An antibody Fv against the toxin of an Actinomycetes toxin-antitoxin system

Target, the toxin component (possibly a single domain of it): MWHNNRVEVFESALKHGIDPEDSLYVVQHSLRSFLMREDPRKVLYLGFSSSGQALEVVTAETELFGEALIHSMPMRKRYQKLMEGGRNE

Starting Fv: VH: QVQLVQSGAEVKKPGASVKVSCKASGYNFRFALINWVRQAPGQGLEWMGWIYPNDGSTNYAQKVQGRVTMTADTSTSTAYMDLRSLRSDDTAVYYCARNDLQYDEDSPVYMDVWGQGTTVTVSS VL: DIVMTQTPLSLSVTPGQPASISCKSSQSLLNSEGNNDLYWYLQKPGQPPQLLIYEGSNRFSGVPDRFSGSGSGTDFTLKISRVEAEDVGIYYCMQDHQSPYTFGQGTKVEIK

Computed backbone of the complex, before any changes:
Amino acid sequence: MWHNNRVEVFESALKHGIDPEDSLYVVQHSLRSFLMREDPRKVLYLGFSSSGQALEVVTAETELFGEALIHSMPMRKRYQKLMEGGRNE
Amino acid sequence: QVQLVQSGAEVKKPGASVKVSCKASGYNFRFALINWVRQAPGQGLEWMGWIYPNDGSTNYAQKVQGRVTMTADTSTSTAYMDLRSLRSDDTAVYYCARNDLQYDEDSPVYMDVWGQGTTVTVSS
Amino acid sequence: DIVMTQTPLSLSVTPGQPASISCKSSQSLLNSEGNNDLYWYLQKPGQPPQLLIYEGSNRFSGVPDRFSGSGSGTDFTLKISRVEAEDVGIYYCMQDHQSPYTFGQGTKVEIK
């Protein structure tokens, strides 16, 4: 039985040909996530789809639609750099 | 408009520590890496590591791992590099340099803006 | 570590003549996006480094078109078609393909 959270998918999240289900999988199972801005709140998620493709995915908190998927594509070098870093401990 | 301004020159003895600051302006400090690069007198450039101010994550060059701590204060838009257990071969000019990682920018990732440099002298 | 080897280490050029600097990496710098993780910097006397070329061949904003970069994989070249007095300084290639990021030894360019 499949249950899907209602996350609106903006056209900007489709322009690189990533299936919205793969994008949502990364949001739910991300390896790293980063607040990108407030007002509106935007979050970057970095991770792998269920088929193992490395993705970068961004959501925005919207007034009309709640959380919306606004960007998804194969993970670029800029964010691969972030995956190479570690937290100070 | 984008600018990195570093703290002033330092003179230290072997075994001491130094903390160099790098104040950013003109861009969103949280969403860019700050790299630290040093240059010994008459020598080339050596990358020391970076910090991502958004979450404080770092990547250190192995040569300085264990002696360096890079931090960032987002409330003041200032990055810091703390180098401990100083040796005479740590004498160098220390630069900060940014990699802009803002989302939706088609710009490539490169170190485009550099601070003016901070001279650190370690003498016996 | 990826070793970056520049040649020559010093170059004395008559004003208005071309200059060419080679950079060789110990490993391919071609990334999964099909771009080379190779950069050229100029450090003028008393100044921090400034970016000239990114991804092997693209001029950074404001860099004169007399500067051009070429090459791929392990072999890269910076060319200055007509050297001017303000081009004096030390030129460095750099890679960010893998940590630690490394620079070539530098090529000092002087006017003779």

The site combines strand residues, including R32 and F34 through R37, with a basic helical stretch from K77 to L82 and the loop that follows. Initially, heavy-chain CDR-H1 and CDR-H2 cover the strand, CDR-H3 lies along R78 and Y79, and the light chain meets K77 and K81. Numbering is sequential along each chain, and residues without a chain label belong to the target. Every structure, and every gain, loss or tie described here, is a computational estimate rather than a measurement.

Heavy-chain Q102->Y with V109->L scores below the starting design. Position 102 gives up its backbone hydrogen bond to R78, and the tyrosine only grazes the target. The leucine packs against R78 and K81 as valine did, apparently adding little.

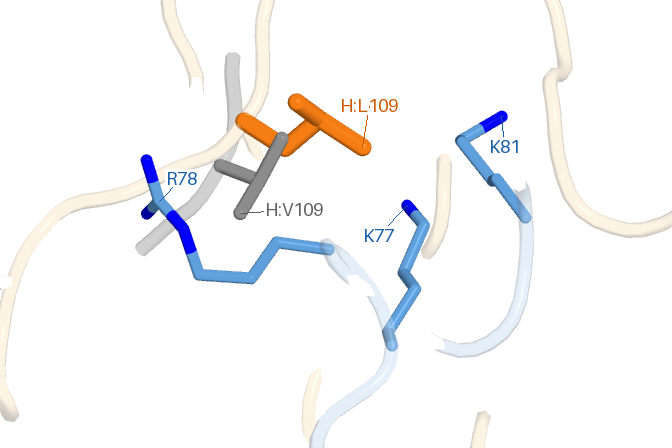
Heavy-chain V109->L beside K77, R78 and K81, with the old side chain gray, the new one orange and target residues blue. Here and below, any dashes link polar atoms that lie close in one sampled model; the text counts only contacts that most of the models share.

Heavy-chain Y52->Q with light-chain D96->S is strongly disfavored by the calculation. No reliable pose emerges. The tyrosine had packed against F34 and L82, and the aspartate had formed salt bridges with K77 and K81, so losing either the ring or the charge could be responsible.

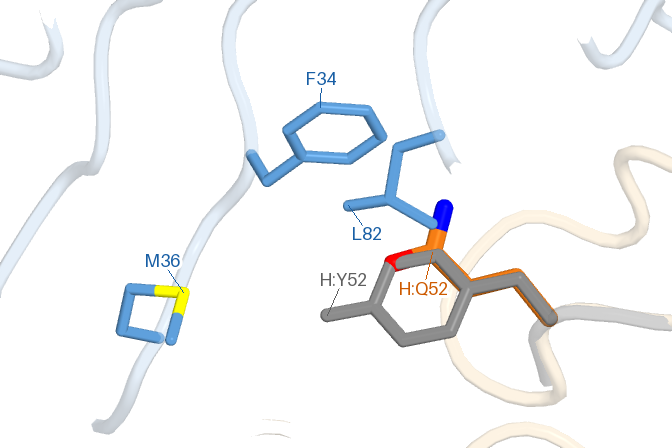
Heavy-chain Y52->Q near F34, M36 and L82, with the variant laid onto the earlier pose.

Heavy-chain Y52->F with D104->P ranks higher and becomes the running best. Phenylalanine preserves the packing on F34 and L82, suggesting that this nonpolar patch has no need of a hydroxyl. Proline, like the aspartate, stays at the fringe near R76. The contacts do not reveal which substitution helps.

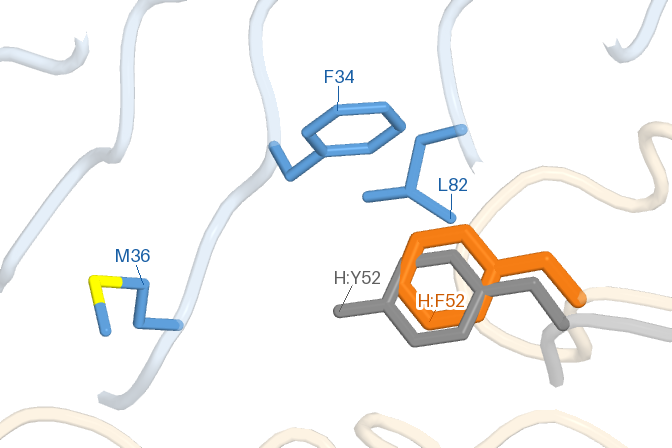
Heavy-chain Y52->F among F34, M36 and L82.

With light-chain D96->G and Y101->S, the modelled interaction gets much weaker. The salt bridges to K77 and K81 give way to a backbone hydrogen bond to K81, and serine cannot reproduce the tyrosine's bond to that lysine. The lysines probably need their side-chain partners.

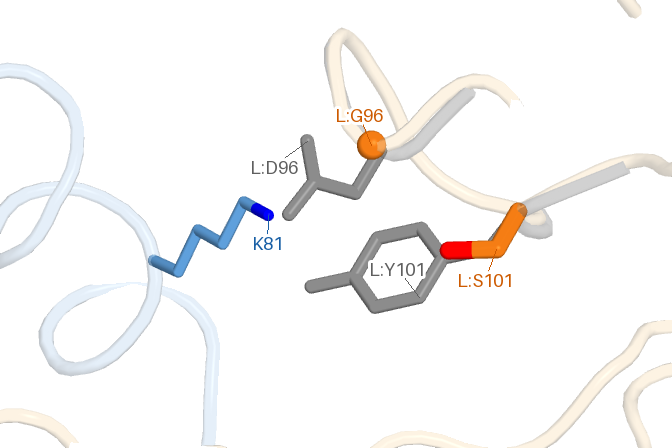
Light-chain D96->G and Y101->S near K81, with the old binder laid onto the new pose.

The heavy-chain variant N54->T with Q102->R ranks lower than the running best. Threonine still rests on F34 but lacks the asparagine's hydrogen bond to the L35 backbone. Arginine retains the backbone bond to R78, though its positive charge may be unwelcome on this basic surface.

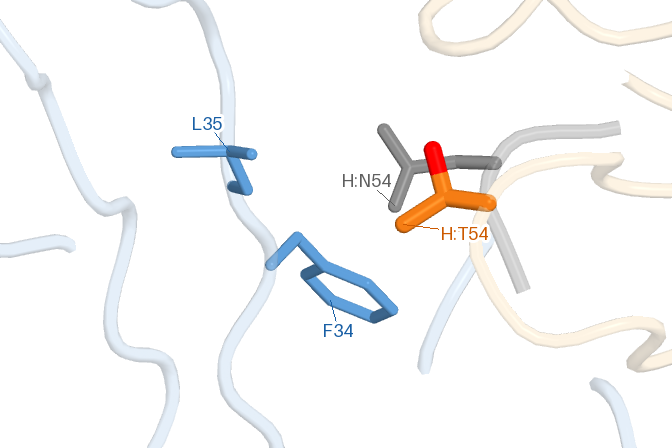
Heavy-chain N54->T beside F34 and L35.

Introducing heavy-chain L101->K and P104->K gives a variant that scores far below the running best. Position 101 trades its packing on L82 for a hydrogen bond to the R78 backbone, while the other lysine merely brushes R76 and Y79. Lost nonpolar contact and charge repulsion are both plausible costs.

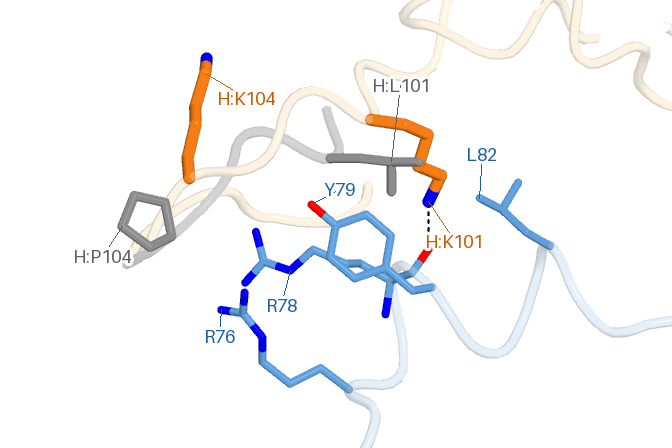
Heavy-chain L101->K and P104->K near R76, R78, Y79 and L82.

Heavy-chain R30->T with P108->G is favored by the calculation, and both are carried forward. Neither position contacts the target steadily before or after, although heavy-chain S57 now packs against G85. Reduced positive charge or a freer CDR-H3 might help, but the contacts offer no clear explanation.

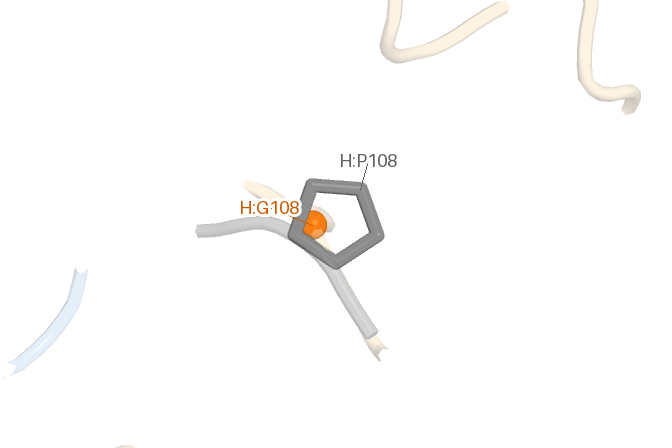
Heavy-chain P108->G, with no target residue close enough to draw.

Heavy-chain N54->Y with L101->W ranks much lower. Tyrosine maintains a hydrogen bond to the L35 backbone, and tryptophan packs against R78, Y79 and L82. However, position 101 loses its backbone bonds to R78 and Y79, and heavy-chain N28 and F31 also shed contacts. The bulkier rings may prevent the loops from seating properly.

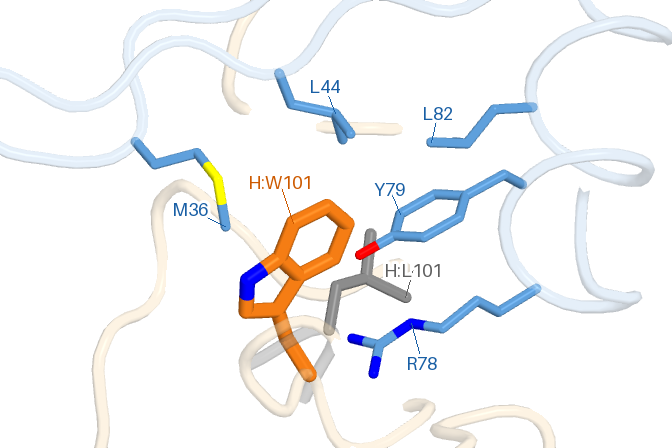
Heavy-chain L101->W among M36, L44, R78, Y79 and L82.

For heavy-chain F52->L with T58->L, the modelled interaction gets far weaker. Position 52 still touches F34 and L82, while position 58 keeps its backbone bond to G86 and adds packing on N88. These contacts do not account for the drop, though a flat ring may fit beside F34 better than a branched side chain.

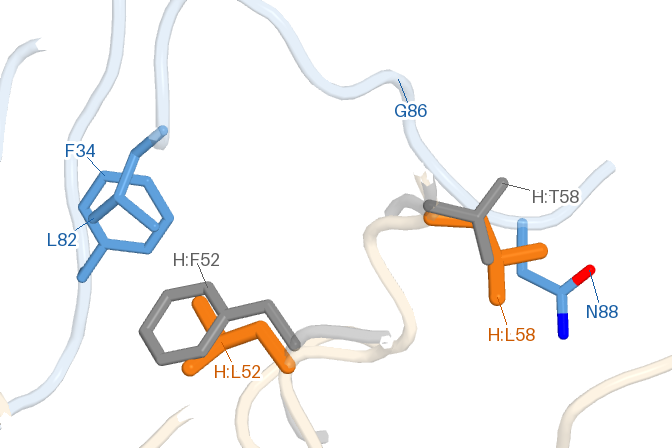
Heavy-chain T58->L and F52->L with F34, L82, G86 and N88.

Heavy-chain Y103->L with D106->N scores about level with the running best, which is retained. Position 103 by now binds R78 through its backbone, which leucine does equally well. Position 106 goes from grazing R76 to having no steady contact, so neither original side chain appears essential here.

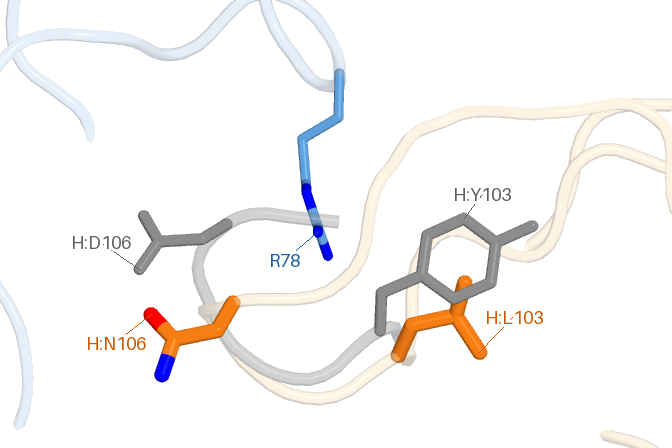
Heavy-chain Y103->L and D106->N near R78.

The calculation strongly disfavors heavy-chain N54->H with L101->P. The variant has no dependable pose. Asparagine had bonded to the L35 backbone, and leucine had combined packing on R78 and L82 with backbone bonds to R78 and Y79. Proline lacks an amide hydrogen and restricts the backbone, which could disrupt that arrangement.

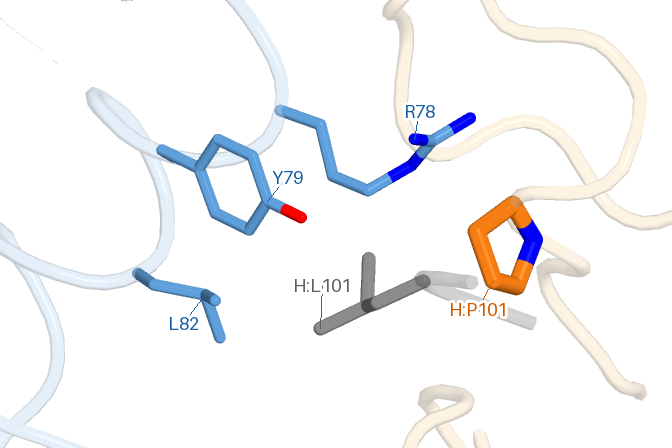
Heavy-chain L101->P near R78, Y79 and L82.

Heavy-chain D55->Y with light-chain Y101->E scores well below the running best, by a large margin. The new tyrosine packs against R32, F34 and R87 but forfeits the salt bridge to R32. Glutamate forms a salt bridge with K81, while light-chain Y39 loses its bond to K77. The new contacts seem not to repay those lost.

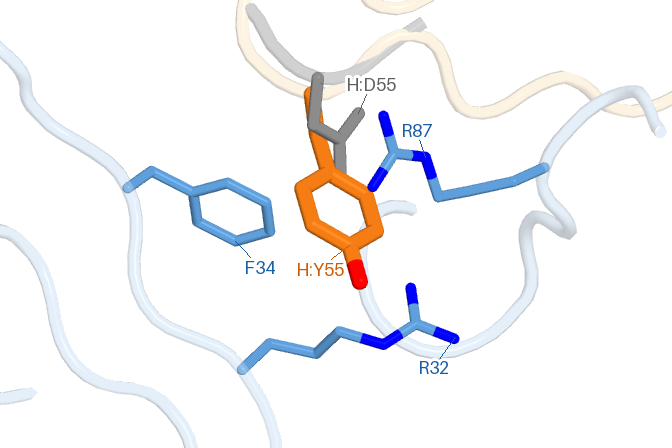
Heavy-chain D55->Y beside R32, F34 and R87.

Heavy-chain D55->N with D106->L also ranks far lower. The pose shifts, with asparagine bonding to the L82 backbone in place of the aspartate's contacts with R32 and F34. Leucine makes a backbone bond to R78, but heavy-chain N54 releases L35. Both replacements of heavy-chain D55 remove the R32 salt bridge, suggesting that it helps anchor CDR-H2.

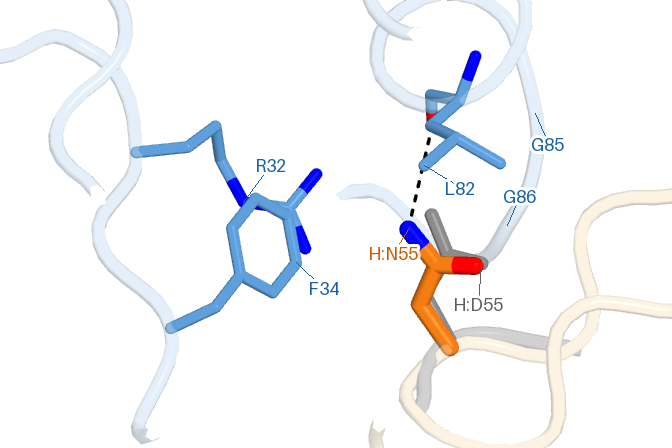
Heavy-chain D55->N near R32, F34, L82, G85 and G86, with the old binder laid onto the new pose.

When heavy-chain N28->T accompanies light-chain N31->Y, the modelled interaction gets much weaker. Threonine loses the asparagine's hydrogen bond to the M36 backbone. Tyrosine, replacing a marginal contact, bonds to Q80 and the K77 backbone, but light-chain E33 loses its own bond to that backbone. The ring may simply displace an existing partner.

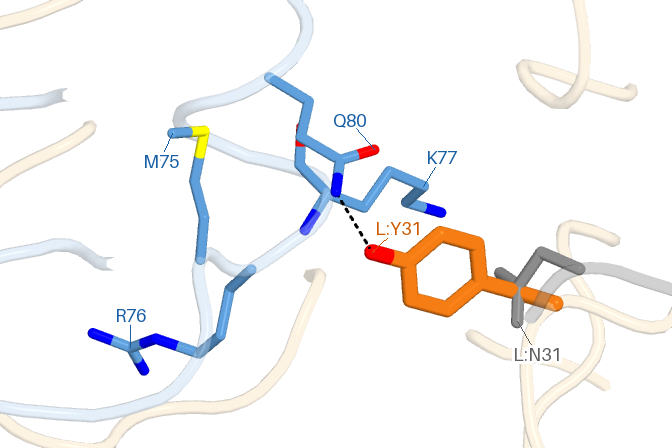
Light-chain N31->Y near M75, R76, K77 and Q80.

Heavy-chain E105->Q with light-chain Y39->G is disfavored. Glutamine gains a backbone bond to R76 but removes a negative charge near K15. Glycine abandons the tyrosine's hydrogen bond to K77, and light-chain D96 loses its salt bridge to the same lysine. Poorer support for K77 is a likely cost.

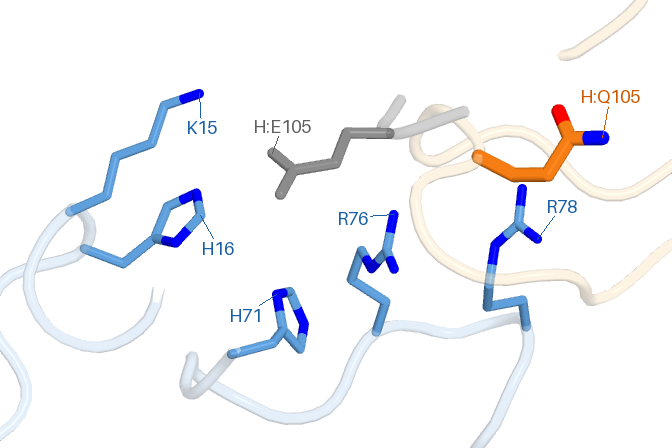
Heavy-chain E105->Q near K15, H16, H71, R76 and R78.

Heavy-chain N99->E with P104->L scores above the running best and replaces it. Glutamate makes a salt bridge with K81 from a previously uninvolved position. Leucine packs against M36, V58, H71 and Y79, which proline did not reach, and its backbone bonds to R76. Charge pairing and nonpolar burial could each contribute.

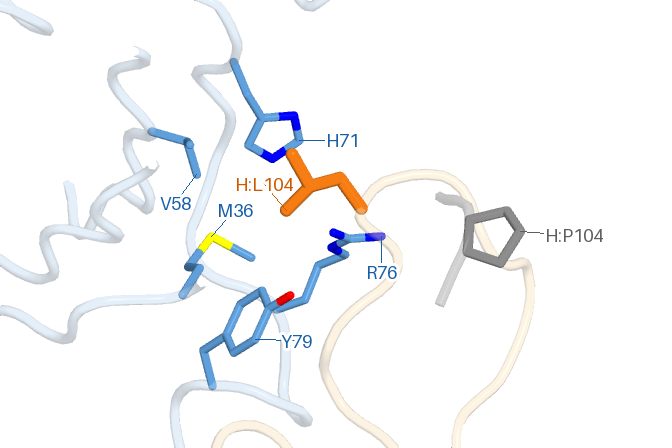
Heavy-chain P104->L with M36, V58, H71, R76 and Y79, with the old binder laid onto the new pose.

This variant is the best overall, ranking far above the start with a confidently predicted interface. It differs by heavy-chain R30->T, Y52->F, N99->E, D104->L (by way of proline) and P108->G.

Final Fv: VH: QVQLVQSGAEVKKPGASVKVSCKASGYNFTFALINWVRQAPGQGLEWMGWIFPNDGSTNYAQKVQGRVTMTADTSTSTAYMDLRSLRSDDTAVYYCAREDLQYLEDSGVYMDVWGQGTTVTVSS VL: DIVMTQTPLSLSVTPGQPASISCKSSQSLLNSEGNNDLYWYLQKPGQPPQLLIYEGSNRFSGVPDRFSGSGSGTDFTLKISRVEAEDVGIYYCMQDHQSPYTFGQGTKVEIK

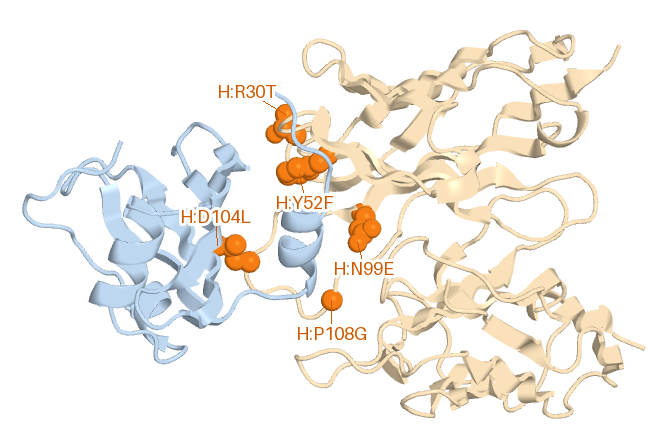
The final complex, with the target pale blue, the binder pale orange and side chains that differ from the start as orange spheres.

The predictions favor a binder that meets this target's positive charges with acidic side chains: light-chain D37 and D96 at K77, light-chain D96 and heavy-chain E99 at K81, and heavy-chain E105 at K15. They also favor keeping heavy-chain D55, although its R32 salt bridge is not among the final contacts, and light-chain Y39 as a hydrogen-bonding partner for K77. The nonpolar patches suit aromatic rings at heavy-chain 31 and 52, against F34, and leucines at heavy-chain 101, against L82, and 104, against M36, V58, H71 and Y79. Asparagines at heavy-chain 28 and 54 bond to the strand backbone, while the CDR-H3 backbone holds R76, R78 and Y79.

Because substitutions come in pairs, each individual preference is an inference. Taken together, the predictions argue against adding positive charge to CDR-H3, removing the acids at heavy-chain 55 or light-chain 96, giving up the ring at heavy-chain 52, or placing tryptophan or proline at heavy-chain 101. They do not favor extra bulk that gains contacts at the expense of established hydrogen bonds and salt bridges.